# Editing a nanobody against a lasso peptide biosynthesis B2 protein

The target, a lasso peptide biosynthesis B2 protein from Nonomuraea (possibly a single domain): MTSHMALPPLEHRLTLAHRLSAVIAHLLAAALIRLPFRLLSRVLGMVGRWCRHAATPTQARIAAEAARWAGHWMPGRAACLENAVAAMLTAAVRGRRVHVCIGARTQPYAAHAWIETTSGASGEPYHPDRPYHLLLRI

The starting nanobody: EVQLVESGGGLVQAGGSLGLSCSASGLTYEPPFMGWYRQAPGKQREFVARINAFGSTAYADTVKGRFTISRDNAKNTVYLQMNSLKPEDTAVYYCSSIGRDIEIYWGQGTLVTVSS

Computed backbone of the complex, before any changes:
Amino acid sequence: MTSHMALPPLEHRLTLAHRLSAVIAHLLAAALIRLPFRLLSRVLGMVGRWCRHAATPTQARIAAEAARWAGHWMPGRAACLENAVAAMLTAAVRGRRVHVCIGARTQPYAAHAWIETTSGASGEPYHPDRPYHLLLRI
Amino acid sequence: EVQLVESGGGLVQAGGSLGLSCSASGLTYEPPFMGWYRQAPGKQREFVARINAFGSTAYADTVKGRFTISRDNAKNTVYLQMNSLKPEDTAVYYCSSIGRDIEIYWGQGTLVTVSS
């Protein structure tokens, strides 16, 4: 499974505001993921600390859907890390904290990046047949 | 092009020690994770050790207390110090990295043989 599969059906209606903020979030994410990884992680941690409230599972899914929608139209079809960071920024502009996660699986060997709520609810619209083992949560 | 090059493999007697290193090239920035896997003949490749960009480590239960992973971010190099080696540690050891693109990269492997 690749992180750049065809855009899944939207589970939620995306407002114009979510679409616009997700496009801006992707542009920022594209810049941010060029930073050294330690610095990127510090920036994401600060963004999370600025959020007044933890995102609900629905808010996380909407942010992830908006980021994936916006990422579909970006040059080079954005990597899953860019999508995850963009989703975090999309939620953060609304004061809602999510966590960027990186994980891996063994059969077949693959890595993935996604967002979760503080309680661990995934922003992904699907449950993979072989769930990713969590390696890092920001 | 990302390349991972292992070195340090060889023959060692049981109870001995061996250090492996892996140099990564073609990675623009420090990778989030570097690590080691191993594959004995006729077996599936198994996890040995992992280190993230912050220095946090994880080990397979079979090697805890005997193996130590470390990294030099300035050189994009990861090391595996293997102590108290046992014949069951005999395997091809593969360097692994998860890059900024969230893809898994593999080296070509280095053979470690532990004789009784």
């Amino acid at each position: 499974m690749t992180s750049h599969m065809a855009l899944p059906p939207l589970e939620h209606r995306l407002t114009l505001a979510h679409r616009l903020s997700a496009v801006i979030a992707h542009l920022l994410a594209a810049a941010l993921i060029r930073l050294p990884f330690r610095l990127l992680s510090r920036v994401l941690g600060m963004v999370g600390r600025w959020c007044r409230h933890a995102a609900t599972p629905t808010q996380a899914r909407i942010a992830a859907e908006a980021a994936r929608w916006a990422g579909h139209w970006m040059p080079g079809r954005a990597a899953c890390l860019e999508n995850a960071v963009a989703a975090m920024l999309t939620a953060a502009v609304r004061g809602r904290r999510v966590h960027v996660c990186i994980g891996a699986r063994t059969q077949p060997y693959a890595a993935h990046a996604w967002i979760e709520t503080t309680s661990g609810a995934s922003g992904e619209p699907y449950h993979p047949d072989r769930p990713y083992h969590l390696l890092l949560r920001i | 092009e990302v390349q991972l090059v292992e070195s340090g493999g060889g023959l060692v007697q049981a109870g001995g020690s061996l250090g492996l290193s892996c140099s990564a090239s073609g990675l623009t920035y420090e990778p989030p994770f570097m690590g080691w896997y191993r594959q004995a003949p006729g077996k599936q490749r198994e996890f040995v050790a992992r280190i993230n960009a912050f220095g946090s480590t994880a080990y397979a239960d079979t090697v805890k207390g005997r193996f130590t992973i470390s990294r030099d971010n300035a050189k994009n190099t990861v090391y595996l110090q293997m102590n108290s080696l046992k014949p069951e540690d005999t395997a091809v050891y593969y360097c692994s990295s998860i890059g900024r693109d969230i893809e898994i990269y593999w080296g070509q492997g280095t053979l470690v043989t532990v004789s009784s």

The target site combined a helical region (Ile33 to Ser41, with a short loop), helical Cys80 and Leu81, strand residues including Ile102, Ala111 and Leu135, and a loop carrying Tyr109. All structures and binding effects here were computed, never measured.

Numbering runs sequentially along each chain, without an antibody scheme, and both chains began with an Ile102. Each round edited the best nanobody so far, called the template, and was compared with it.

1. R50A and A53V left predicted affinity about the same, and the template stayed. In CDR2, Ala50 gave up most of Arg50's contact with target Leu135, while Val53 lay against target Arg38 and hydrogen-bonded to it through the backbone. Loss and gain may have cancelled.

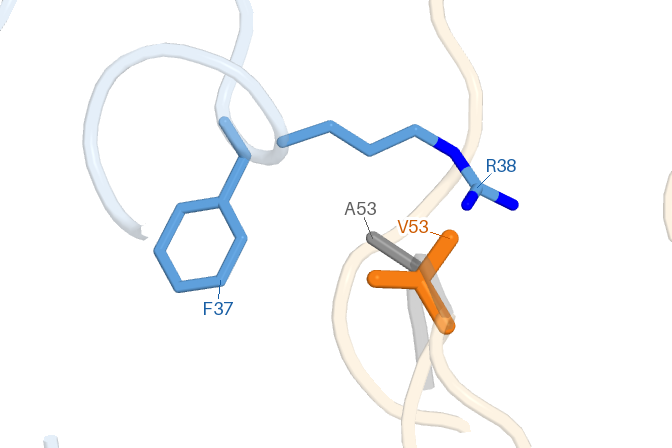
A53V beside target Phe37 and Arg38, with the old side chain gray, the new one orange and target residues blue. Throughout, dashed lines are the polar contacts of just the one model drawn; the description keeps to bonds found in a majority of the models.

2. F33M and I102W were predicted to destabilize the complex greatly. No reliable binding mode emerged. CDR1's Phe33 had covered target Ile102, Leu135 and Leu136, while CDR3's Ile102 had nestled among target Cys80, Leu81, Ile102, Ala111 and His112. Tryptophan may have been too bulky there, though both hydrophobic contacts changed together.

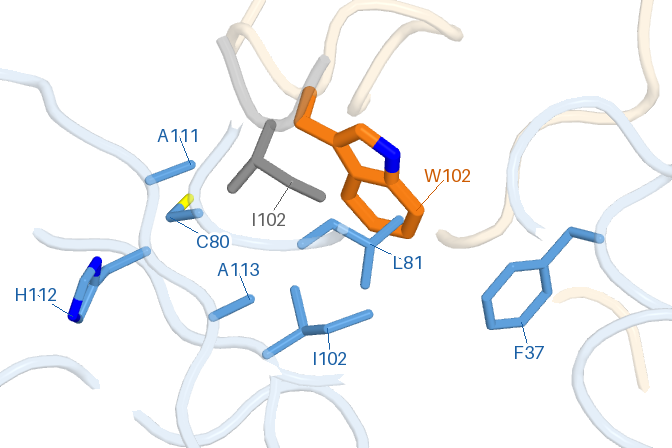
I102W among target Cys80, Leu81, Ile102 and His112.

3. With F33Y and N52T, predicted affinity fell. Tyr33 kept target Leu135 but lost target Ile102 and Leu136, although CDR2's Thr52 now rested against Leu136. Tyrosine's hydroxyl may have suited this nonpolar patch poorly.

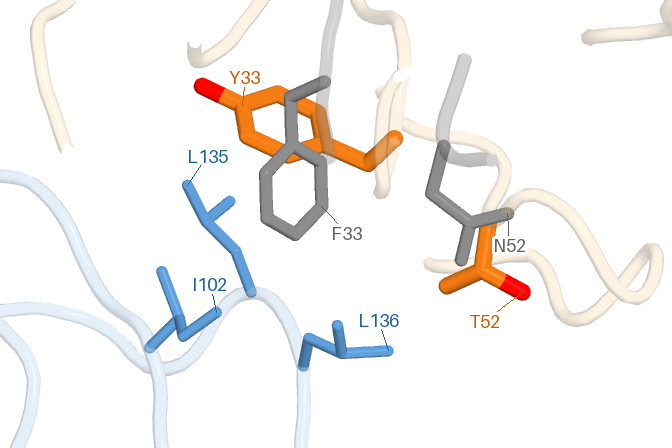
F33Y and N52T near target Ile102, Leu135 and Leu136.

4. The variant with F33Y, R100L and I102L was predicted to bind far worse. Tyr33 again held only target Leu135. In CDR3, Leu100 touched target Phe37 and Leu81 but could not reproduce Arg100's hydrogen bonds to the backbone of target Ile33 and Leu35, a plausible cost. Leu102 exchanged target Ala111 for Ala113.

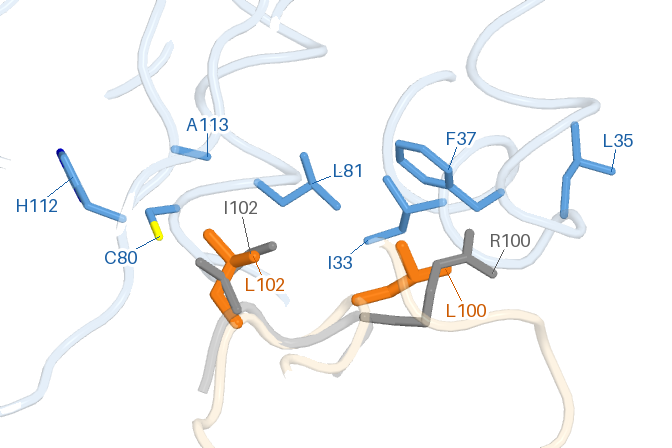
I102L and R100L with target Ile33, Leu35, Phe37, Cys80 and Leu81.

5. F33K and F54D sent predicted affinity sharply down, leaving the nanobody's placement uncertain. CDR2's Phe54 had lain across target Phe37, Arg38 and Ser41. Both edits put charges where aromatic rings had covered the target, and burying a charge is usually expensive.

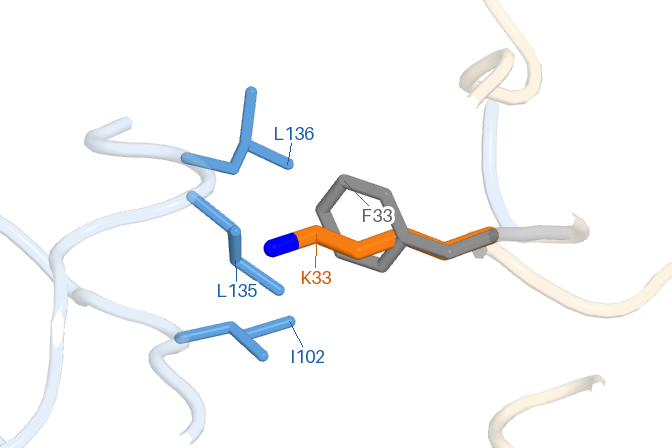
F33K, overlaid on the template's pose, near target Ile102, Leu135 and Leu136.

6. P32M, R50V and A53W were predicted to destabilize the complex. In CDR1, Met32 added target Ile102 to proline's contact with target Phe37. Val50 retained target Leu135, and Trp53 only grazed target Phe37. Elsewhere, binder Tyr29, Glu30 and Tyr37 lost contacts while others formed, so no clear cause stood out.

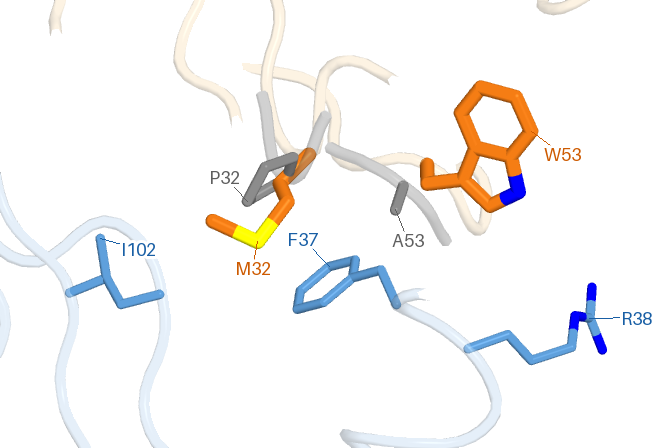
P32M and A53W near target Phe37, Arg38 and Ile102.

7. Predicted affinity fell steeply with E30P and I98V. CDR1's Glu30 had leaned against target Arg38, whereas Pro30 found no lasting partner. CDR3's smaller Val98 kept target Ala111 and added Leu135. Proline may have distorted CDR1 besides removing a complementary charge, but neither edit was tested alone.

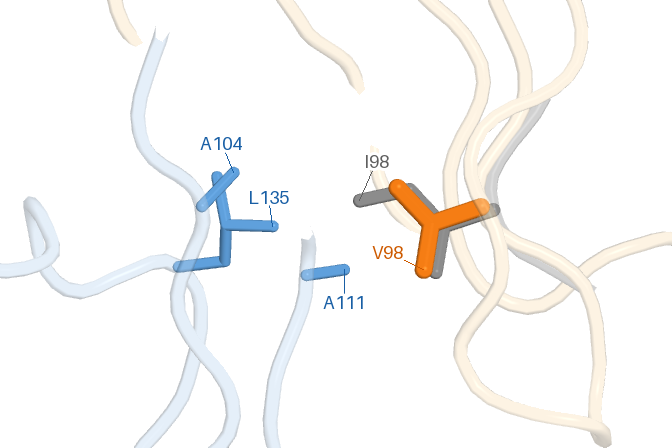
I98V beside target Ala104, Ala111 and Leu135.

8. Y29K, A53S and I102F together were predicted to bind much worse. CDR1's Lys29 preserved a hydrogen bond to target Arg34's backbone but lost tyrosine's packing against Arg34 and Pro36. Ser53 gained a backbone hydrogen bond with target Arg38. Phe102 kept isoleucine's partners and added target Ala113. Lysine beside arginine, or a rigid ring in the pocket, may have been costly.

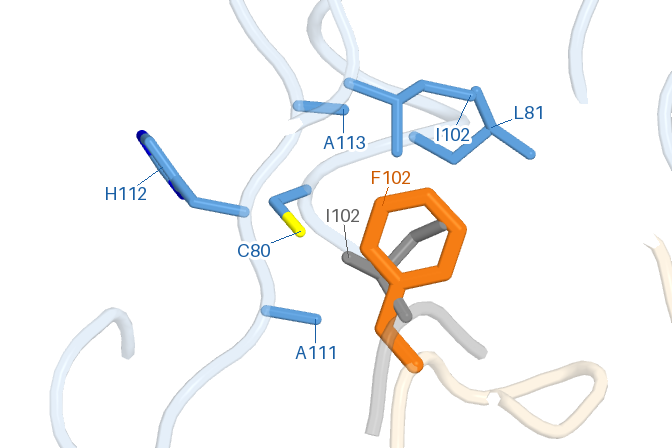
I102F among target Cys80, Leu81, Ile102, His112 and Ala113.

9. With F54L and I102M, predicted affinity rose, and this variant became the template. Leu54 maintained contact with target Phe37, Arg38 and Ser41. Met102 kept isoleucine's partners and reached target Ala113. Phenylalanine had done the same, so that contact alone explained little. Flexible, unbranched methionine may have fitted more comfortably, though Leu54 could also have contributed.

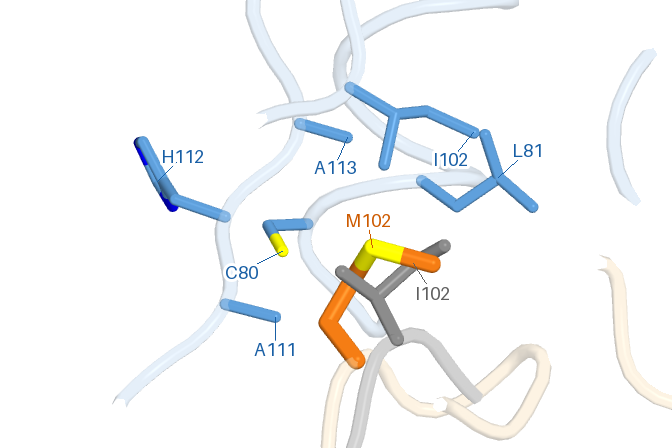
I102M among target Cys80, Leu81, Ile102, His112 and Ala113.

10. R50A and I104V were predicted to destabilize the complex severely. Ala50 again only brushed target Leu135. CDR3's Ile104 had spanned target Tyr109, Ala110 and Ala111, but the shorter valine held none steadily. Binder Arg45 also lost its backbone hydrogen bond to target Tyr109. Since R50A had appeared in a neutral round, I104V was the likelier cause.

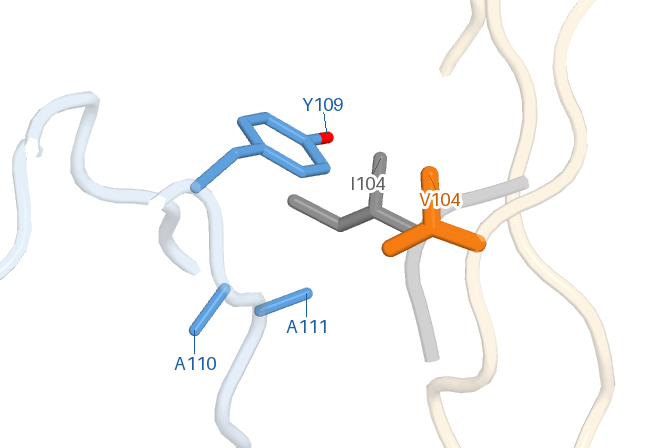
I104V beside target Tyr109, Ala110 and Ala111.

11. After P32L, A53G and R100Q, the nanobody was predicted to bind worse. Leu32 stayed against target Phe37, while Gly53 nearly lost it. Gln100 kept the hydrogen bond to target Ile33's backbone and touched Ile33 and Leu81, but lost the Leu35 bond and the Phe37 contact. Glutamine probably lacked arginine's reach.

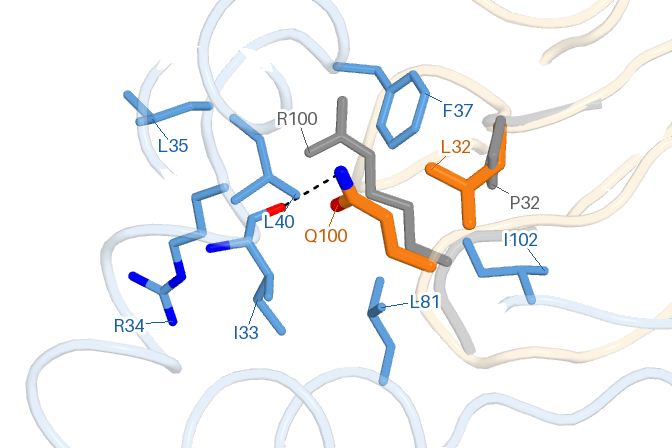
R100Q and P32L near target Ile33, Leu35, Phe37 and Leu81.

12. Y29L, P32I and G99L were predicted to stabilize the complex, and all passed into the new template. Leu29 still rested on target Arg34, without tyrosine's hydrogen bond. Ile32 bridged target Phe37 and Ile102, and binder Arg100 gained target Leu81. CDR3's Leu99, like the glycine, had no stable partner. Tighter hydrophobic packing may have helped, but Met32 had made the same bridge in a losing variant, so the credit remained shared.

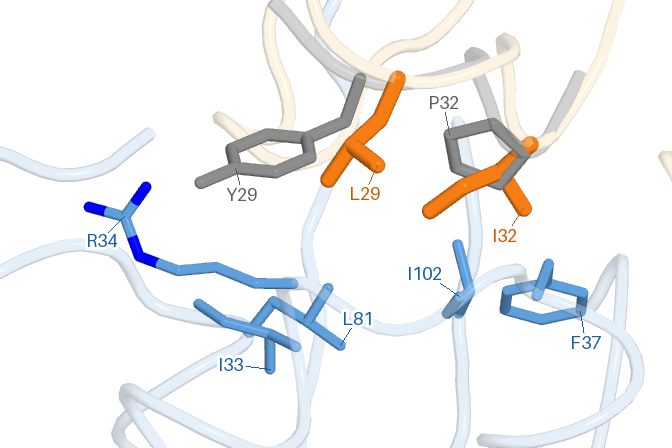
P32I and Y29L near target Arg34, Phe37 and Ile102.

13. F33M, R100D and E103I brought a large fall in predicted affinity, with no dependable model of the complex. CDR3's Glu103 had made no persistent contact, but Phe33 and Arg100 both had. Short, negative aspartate cannot donate arginine's hydrogen bonds and would likely repel the target's backbone carbonyls.

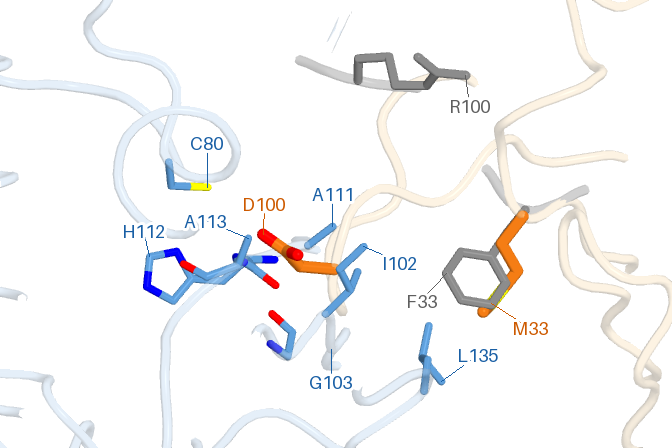
R100D and F33M, overlaid on the template's pose, with target Cys80, Ile102, His112 and Leu135.

14. The pair I98F and D101F was predicted to bind far worse. Phe98 added target Ile102 and Leu135 to Ala111, and CDR3's Phe101 reached target Ile33 and Ala79, where aspartate had held nothing. However, binder Phe33 lost target Ile102, suggesting that the ring at 98 crowded it aside.

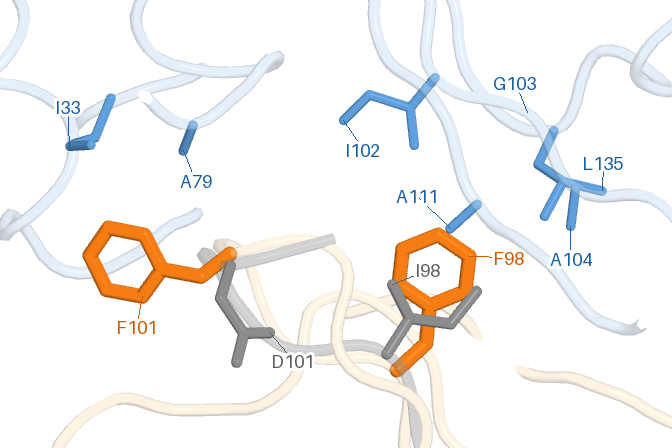
I98F and D101F near target Ile33, Ala79, Ile102, Ala111 and Leu135.

15. Predicted affinity fell with F33M, A53T and I104Y. Met33 retained only target Leu135, while Thr53 kept target Phe37. Tyr104 traded target Ala111 for Ala104 and hydrogen-bonded to target Arg105's backbone, but binder Arg45 lost its bond to target Tyr109. The new contacts apparently did not repay the losses.

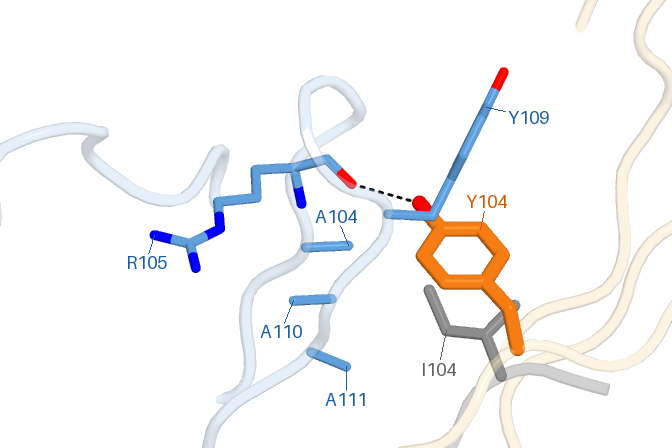
I104Y with target Ala104, Arg105, Tyr109, Ala110 and Ala111.

The best design came from round 12 and carried Y29L, P32I, F54L, G99L and I102M. It was predicted to bind far better than the start, with a confidently modelled interface.

Its sequence: EVQLVESGGGLVQAGGSLGLSCSASGLTLEPIFMGWYRQAPGKQREFVARINALGSTAYADTVKGRFTISRDNAKNTVYLQMNSLKPEDTAVYYCSSILRDMEIYWGQGTLVTVSS

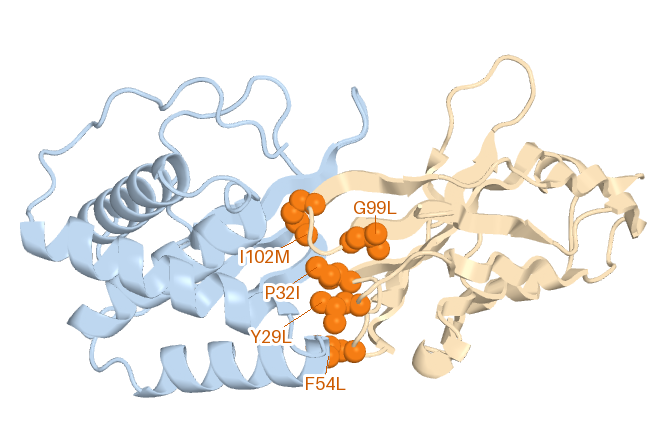
The final complex, with the target pale blue, the binder pale orange and the changed side chains as orange spheres.

The predictions favored closely fitted hydrophobic side chains, although edits always came in groups and individual preferences remain inferences. The central binder positions were Phe33 over target Ile102, Leu135 and Leu136; Met102 in the pocket by target Cys80 and Leu81; and Ile98 and Ile104 along the target's Ala111 strand. Arg100 supplied a long hydrogen-bond donor for the backbone of target Ile33 and Leu35.

Around that core, the models favored aliphatic residues at binder positions 29, 32 and 54, against target Arg34, Phe37 and Arg38. Binder framework residues Tyr37, Arg45 and Trp106 held target Tyr109. The predictions argued against replacing Phe33 or Arg100, putting charges on hydrophobic patches, placing rings at 98 or 102, shortening Ile104, or introducing proline at 30. Extra contacts alone did not reliably raise predicted affinity.